What makes a nanobody a stronger predicted binder of the DUF1652 domain-containing protein from Pseudomonas?

The target is a DUF1652 domain-containing protein from Pseudomonas, and the binder is a nanobody.

Target sequence: MFLSALELRNIIESSFLPKRCQCSLSPDLTMTVKVYADKQTDHVDLLVTGINAKRLTGSREINDLIAELRSDIQHRAEFRPLHLDRKAI
Starting nanobody: QVQLQESGGGLVQAGGSLRLSCAASGTIDYIYAMGWYRQAPGKERELVAGINRDGSINYADSVKSRFTISRDNAKNTVYLQMNSLKPEDTAVYYCAAQRRFSTGPDYWGQGTQVTVSS

The structures and the outcomes here are all computed, not measured, so take every statement about binding as a prediction. Residues are numbered sequentially along each chain as shown.

Q: The starting design is the current lead. What happens to it with Y30N + F101W, one edit in CDR1 and one in CDR3?

A: This mutant is expected to be a weaker binder, so the lead stays as it was. In the lead, the binder's Y30 lies against the target's E68 and S71. F101 fills a larger site, packing on the target's R55, L56, E61, D64 and L65 while its backbone pairs with that of N52. The mutant's own placement is too uncertain to read new contacts from. One possible reason is size: asparagine is much smaller than tyrosine, and tryptophan is bulkier than phenylalanine. The two edits came together, so the blame can't be divided.

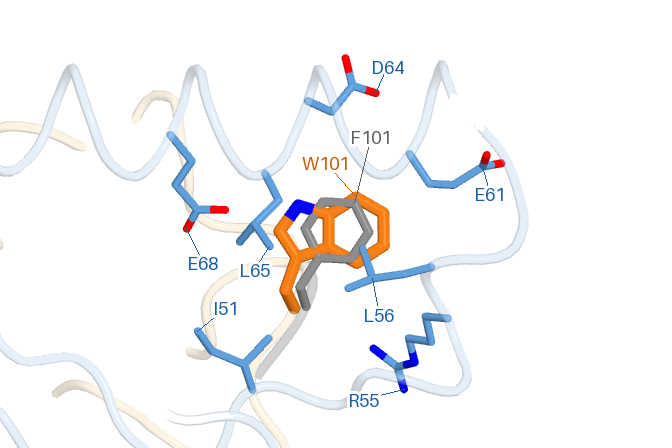
F101W in close-up, with the old side chain in gray, the new one in orange, and the target's R55, L56, E61, D64 and L65 among the residues in blue. The close-ups each come from a single predicted structure, whose polar contacts are dashed; the discussion ignores those that don't recur across predictions.

Q: What does P105V do, late in CDR3?

A: The P105V mutant is expected to be a weaker binder than the current lead, and it is not kept. P105 packs on the target's I89 in the lead. Valine is also nonpolar, so a simple mismatch with I89 doesn't account for the result. The modelled pose of the mutant isn't reliable enough to offer another explanation.

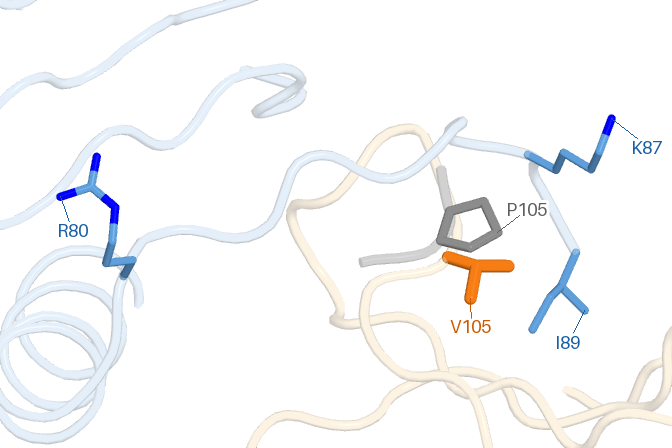
P105V in close-up, with the target's R80, K87 and I89.

Q: Next door in CDR3, how does G104E fare?

A: Again the mutant is expected to be a weaker binder, and the lead is unchanged. G104 has only a marginal contact with the target's A88. Glutamate adds both bulk and a negative charge where there was no side chain at all, and finding room for it may be the difficulty. That is only an inference, since the model gives no dependable view of where E104 goes.

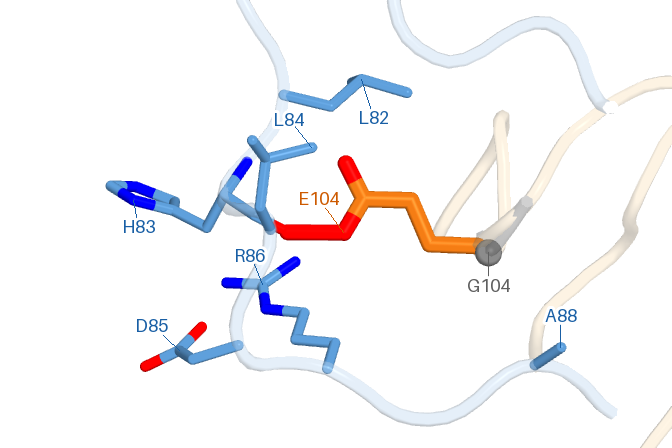
G104E in close-up, with the target's H83, R86 and A88 among the residues drawn.

Q: What if two CDR3 residues change at once, as P105K + Y107G?

A: A weaker binder is expected here too, so neither edit is carried forward. The lead has P105 against the target's I89 and Y107 just reaching R80. Lysine would bring a charge to the nonpolar I89, which is a plausible source of trouble. Glycine also removes the whole tyrosine side chain, however, and the pair can't be separated. The mutant's contacts are not predicted with any confidence.

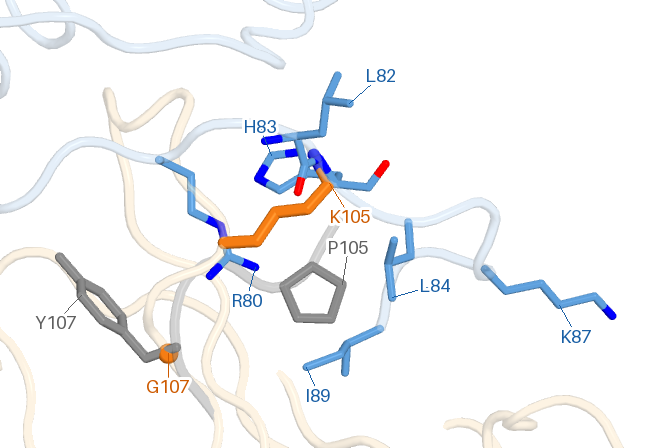
P105K and Y107G laid onto the earlier design's pose, with the target's R80, K87 and I89 among the residues drawn.

Q: What comes of G50L + D106Q, which joins a CDR2 edit to one in CDR3?

A: The lead survives this one as well, because the double mutant is expected to be a weaker binder. Both original residues touch the target only lightly, the binder's G50 at I89 and D106 at R80. Glutamine lacks aspartate's negative charge, which may matter beside the positive R80. Leucine's added bulk at position 50 could equally be at fault, and no trustworthy pose is available to decide between them.

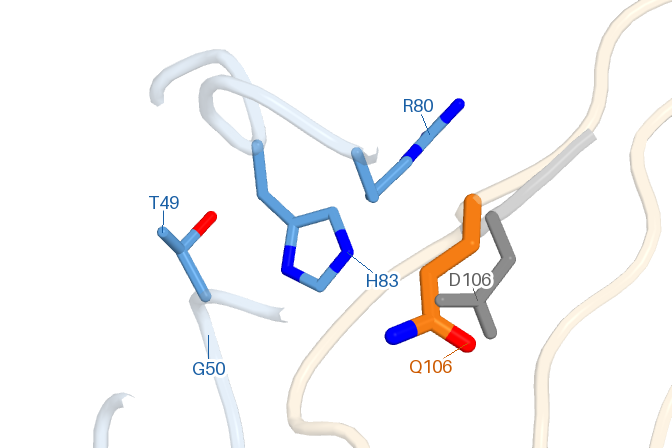
D106Q laid onto the earlier design's pose, with the target's T49, G50, R80 and H83.

Q: How does the lead respond to Y30Q + G104Q, in CDR1 and CDR3?

A: It is expected to become a weaker binder, and both edits are dropped. Y30 rests on the target's E68 and S71, while G104 only grazes A88. Glutamine is polar but has no aromatic ring, so it may replace tyrosine's packing poorly. The second glutamine puts a side chain where glycine had none. Their effects are mixed, and the new contacts can't be read reliably.

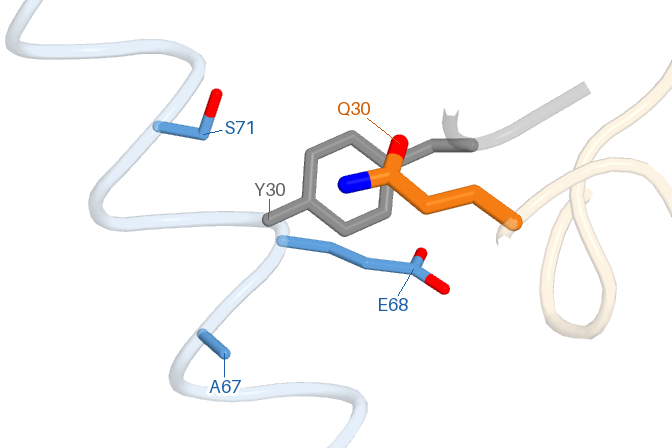
Y30Q in close-up, with the target's A67, E68 and S71.

Q: And G50F + G104S, which gives side chains to two glycines, one in CDR2 and one in CDR3?

A: This mutant, too, is expected to be a weaker binder than the current lead. The originals make only slight contacts, the binder's G50 with the target's I89 and G104 with A88. Phenylalanine is large and serine small, so crowding at position 50 is the more natural suspicion. It remains a suspicion, as the edits were made together and the model doesn't place the mutant with confidence.

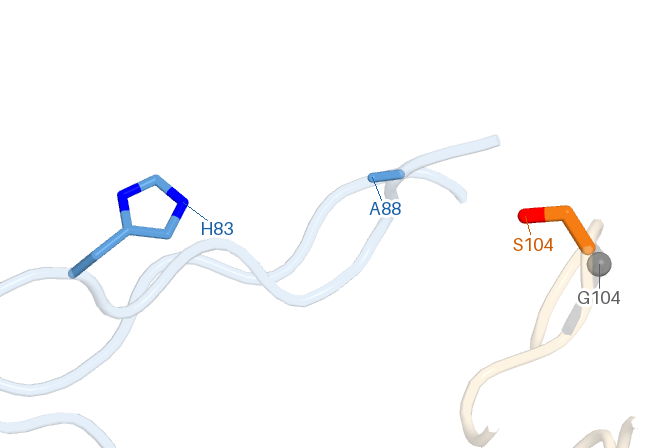
G104S in close-up, with the target's H83 and A88.

Q: What is the effect of T27D + T103F, in CDR1 and CDR3?

A: The expected result is a weaker binder, and the lead stands. T27 packs on the target's H75. T103 does more: it packs on the target's G50 and N52, its backbone pairs with that of G50, and its side chain also hydrogen-bonds to G50's backbone. Phenylalanine is far larger than threonine and can't make that side-chain hydrogen bond, which may hurt. T27D could contribute as well, and the uncertain pose doesn't settle it.

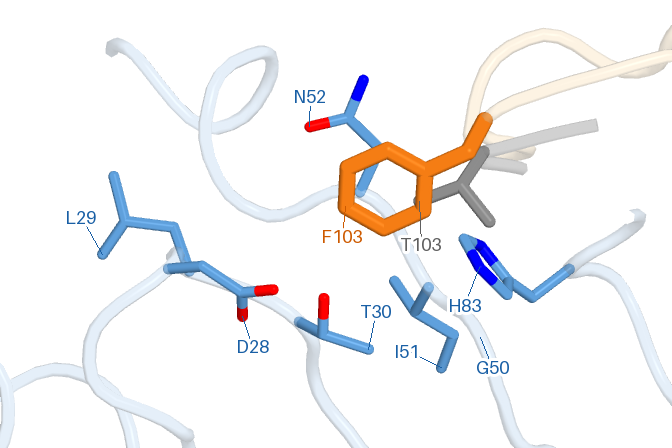
T103F in close-up, with the target's T30, G50, I51 and N52 among the residues drawn.

Q: Does the lead gain or lose from Y30V + S102G?

A: It loses, at least in prediction: the mutant is expected to be a weaker binder. Y30 in CDR1 sits on the target's E68 and S71, and S102 in CDR3 lightly touches G50 and N52. Valine has neither a ring nor a polar group to offer the charged E68 and polar S71, so it looks like a poor substitute. S102G changes at the same time, though, and the mutant's contacts are not dependable.

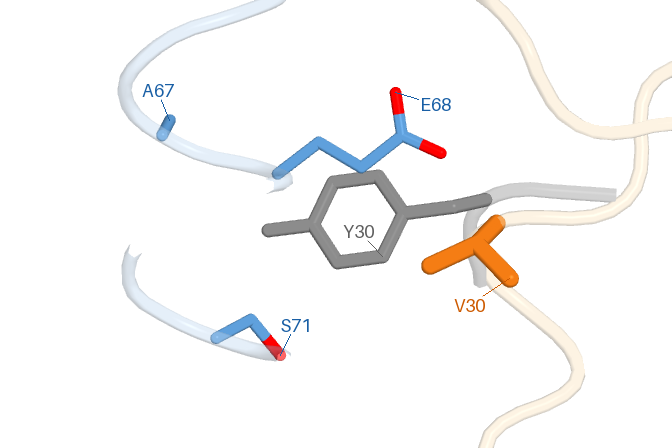
Y30V laid onto the earlier design's pose, with the target's A67, E68 and S71.

Q: What about R99K + T103P, both in CDR3?

A: A weaker binder is expected once more, and the starting design is still the lead. There, R99 packs on the target's E68 and forms salt bridges with E68 and D72, while T103 holds on to the target's G50 through both backbone and side chain. Lysine keeps the positive charge. Proline loses threonine's polar hydroxyl, and with it the side-chain hydrogen bond, so it may be the costlier change. The trial doesn't isolate it, and no reliable pose shows what replaces those contacts.

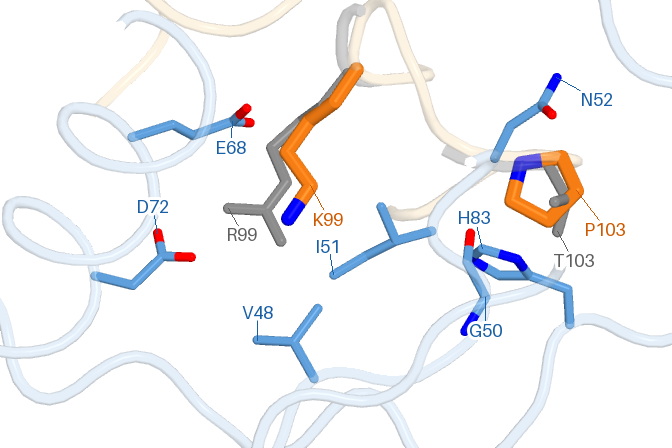
R99K and T103P laid onto the earlier design's pose, with the target's G50, N52, E68 and D72 among the residues drawn.

Q: How does T27I + F101L turn out, with one edit in CDR1 and one in CDR3?

A: The mutant is expected to be a weaker binder, so neither edit is retained. T27 packs on the target's H75, and F101 covers R55, L56, E61, D64 and L65. Leucine is nonpolar like phenylalanine but smaller and without a ring, so it may fill that broad site less well. T27I may share the blame, and the model is too unsure of the mutant's pose to say.

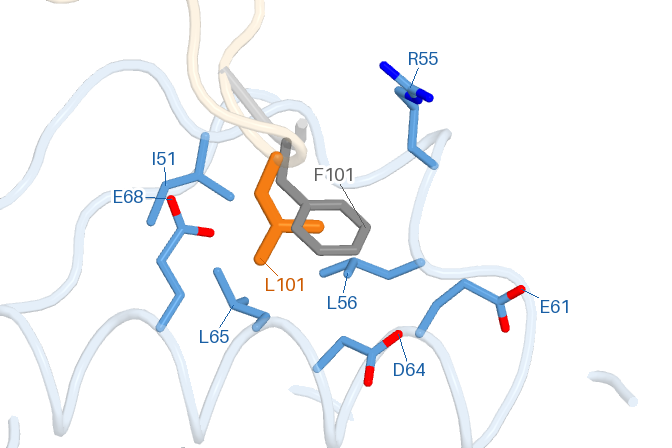
F101L laid onto the earlier design's pose, with the target's R55, L56, E61, D64 and L65 among the residues drawn.

Q: What do Y30R + T103V do, in CDR1 and CDR3?

A: This mutant is expected to be a stronger binder. Both edits are carried forward, and it becomes the current lead. The contacts don't explain why. R30 still packs on the target's E68 but no longer on S71. V103 keeps the backbone pairing with G50 and the packing on G50 and N52, but loses the side-chain hydrogen bond. T27 also lets go of H75. On paper that is a net loss of contacts, and nothing here shows which edit is behind the predicted gain.

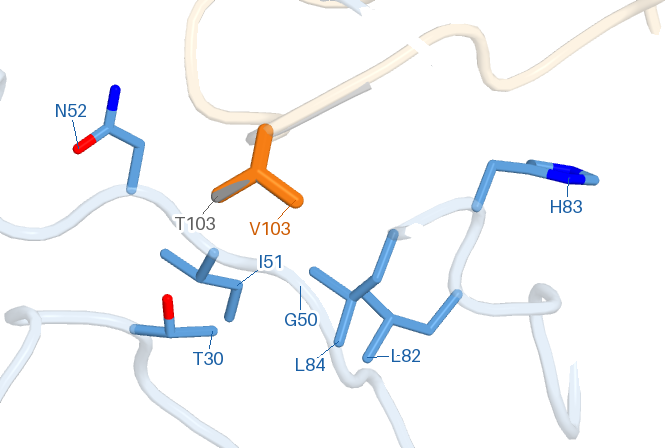
T103V in close-up, with the target's T30, G50, I51 and N52 among the residues drawn.

Q: With R30 and V103 in place, what does Y32D do in CDR1?

A: Y32D is expected to make a stronger binder, and it joins the lead. Y32 makes only a slight contact with the target's R55, whereas D32 forms a salt bridge with it. Pairing a negative side chain with a positive one is a likely reason for the predicted gain. As the only edit in the mutant, Y32D can be credited with the change.

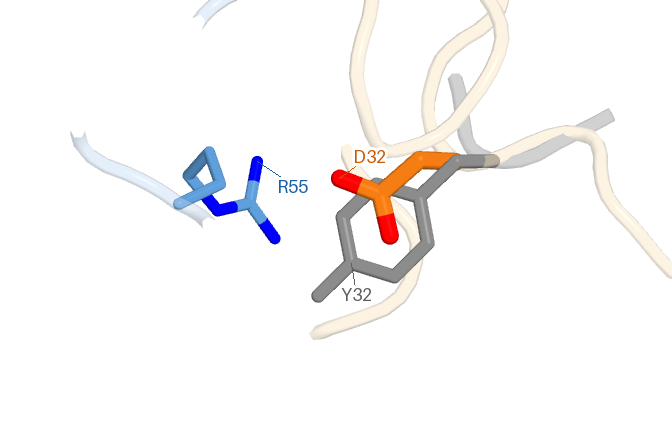
Y32D in close-up, with the target's R55.

Q: Now R30Y + P105V. This returns position 30 to tyrosine and tries valine again at 105, with D32 and V103 present. What follows?

A: The mutant is expected to be a stronger binder than the current lead, and it takes over. Y30 regains S71 while keeping E68. V105 still packs on the target's I89, and its backbone now hydrogen-bonds to R86 and pairs with the backbone of K87. Meanwhile Y37, in the framework, shifts its side-chain hydrogen bond from the backbone of K87 to that of A88 and gives up its packing on I89. The added backbone bonds may help, but the edits came as a pair. P105V alone was predicted to weaken the starting design, so its effect may depend on the residues around it.

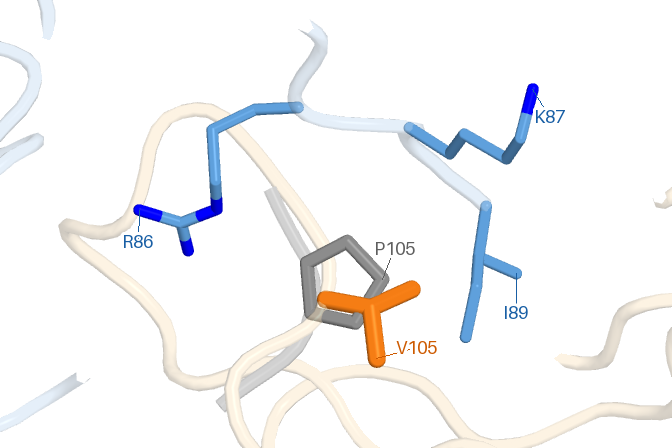
P105V in close-up, with the target's R86, K87 and I89.

Q: In this newest lead, what does Y30L do by itself?

A: It is expected to be a far weaker binder, and the lead keeps Y30. Leucine still packs on the target's E68 but loses S71. That lost contact can't be the whole story, since R30 lacked it too in a mutant predicted to improve. A likelier reason is that leucine offers neither tyrosine's polar ring nor arginine's charge next to a charged and a polar residue.

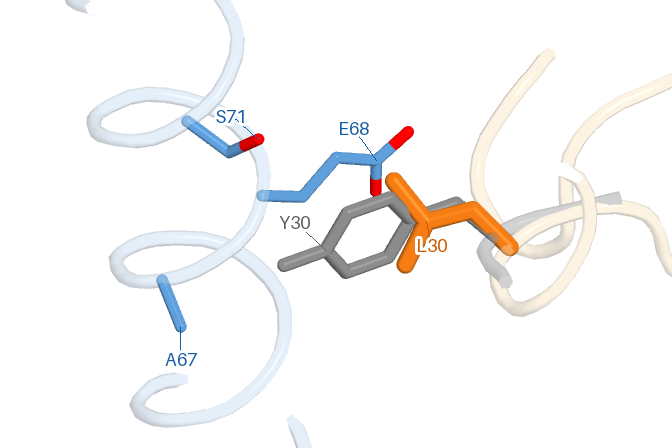
Y30L in close-up, with the target's A67, E68 and S71.

Q: What happens when G104E is tried again, in the present lead?

A: Essentially nothing: the mutant is expected to be about as strong a binder as the lead, and the edit is not kept. G104 only brushes the target's R86, K87 and A88. E104 packs on L82 and R86 and hydrogen-bonds to both the backbone and the side chain of H83. Y37 also packs on A88, and the backbone of D106 bonds to R80. These extra contacts bring no predicted gain, perhaps because placing a larger, charged side chain has costs that offset them.

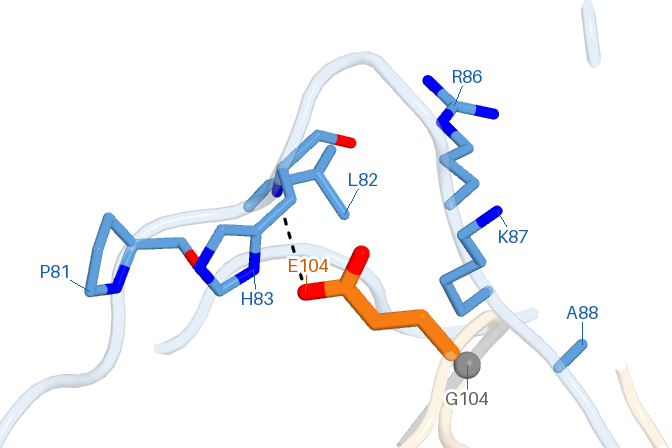
G104E in close-up, with the target's L82, H83, R86 and A88 among the residues drawn.

Q: Which design is best in the end, by these predictions?

A: It is the lead that came out of R30Y + P105V. It differs from the starting design by Y32D, T103V and P105V, and is expected to be a far stronger binder than that design, though its modelled interface is only moderately confident.

Best design: QVQLQESGGGLVQAGGSLRLSCAASGTIDYIDAMGWYRQAPGKERELVAGINRDGSINYADSVKSRFTISRDNAKNTVYLQMNSLKPEDTAVYYCAAQRRFSVGVDYWGQGTQVTVSS

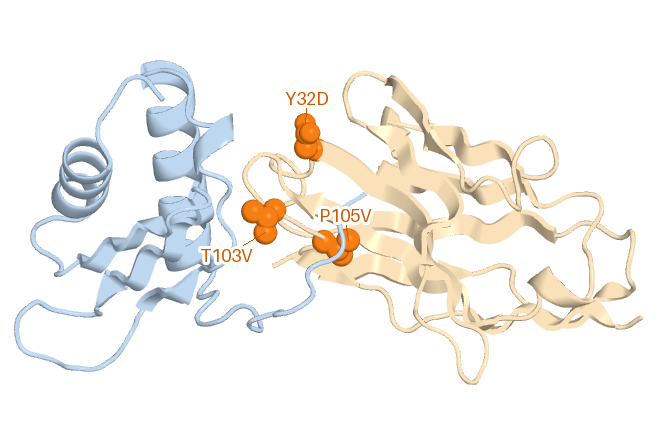
The whole complex of the final design, with the target in pale blue, the binder in pale orange, and the side chains that differ from the start as orange spheres.

Q: What, then, does this target seem to want from a binder?

A: The predictions favor a CDR3 that carries most of the interface. At its centre, F101 covers the target's R55, L56, E61, D64 and L65. Both tryptophan and leucine there came with weaker predictions, so phenylalanine is the safest choice, although each was tested alongside another edit. Around it the target is charged, and the predictions favor answering with opposite charges: R99 to E68 and D72, R100 to E61 and D64, D106 to R86, and D32 in CDR1 to R55. Only the last of these was tested alone.

Position 30 needs a side chain that suits E68 and S71. Tyrosine is favored, and arginine appeared in one mutant predicted to improve. Leucine is the clearest thing to avoid, and valine, asparagine and glutamine also fared poorly in combinations.

Position 103 calls for a modest side chain that keeps the backbone pairing with the target's G50. Valine is in the best design, while phenylalanine and proline appeared only in mutants predicted to be weaker. At 105, a small nonpolar residue suits I89, but valine's value seems to depend on its surroundings, and lysine is doubtful. Bulk at the binder's G50 is best avoided until it is tested alone. At G104, larger side chains brought no predicted gain, even when glutamate made new contacts. A longer list of contacts does not by itself lead to a stronger predicted binder.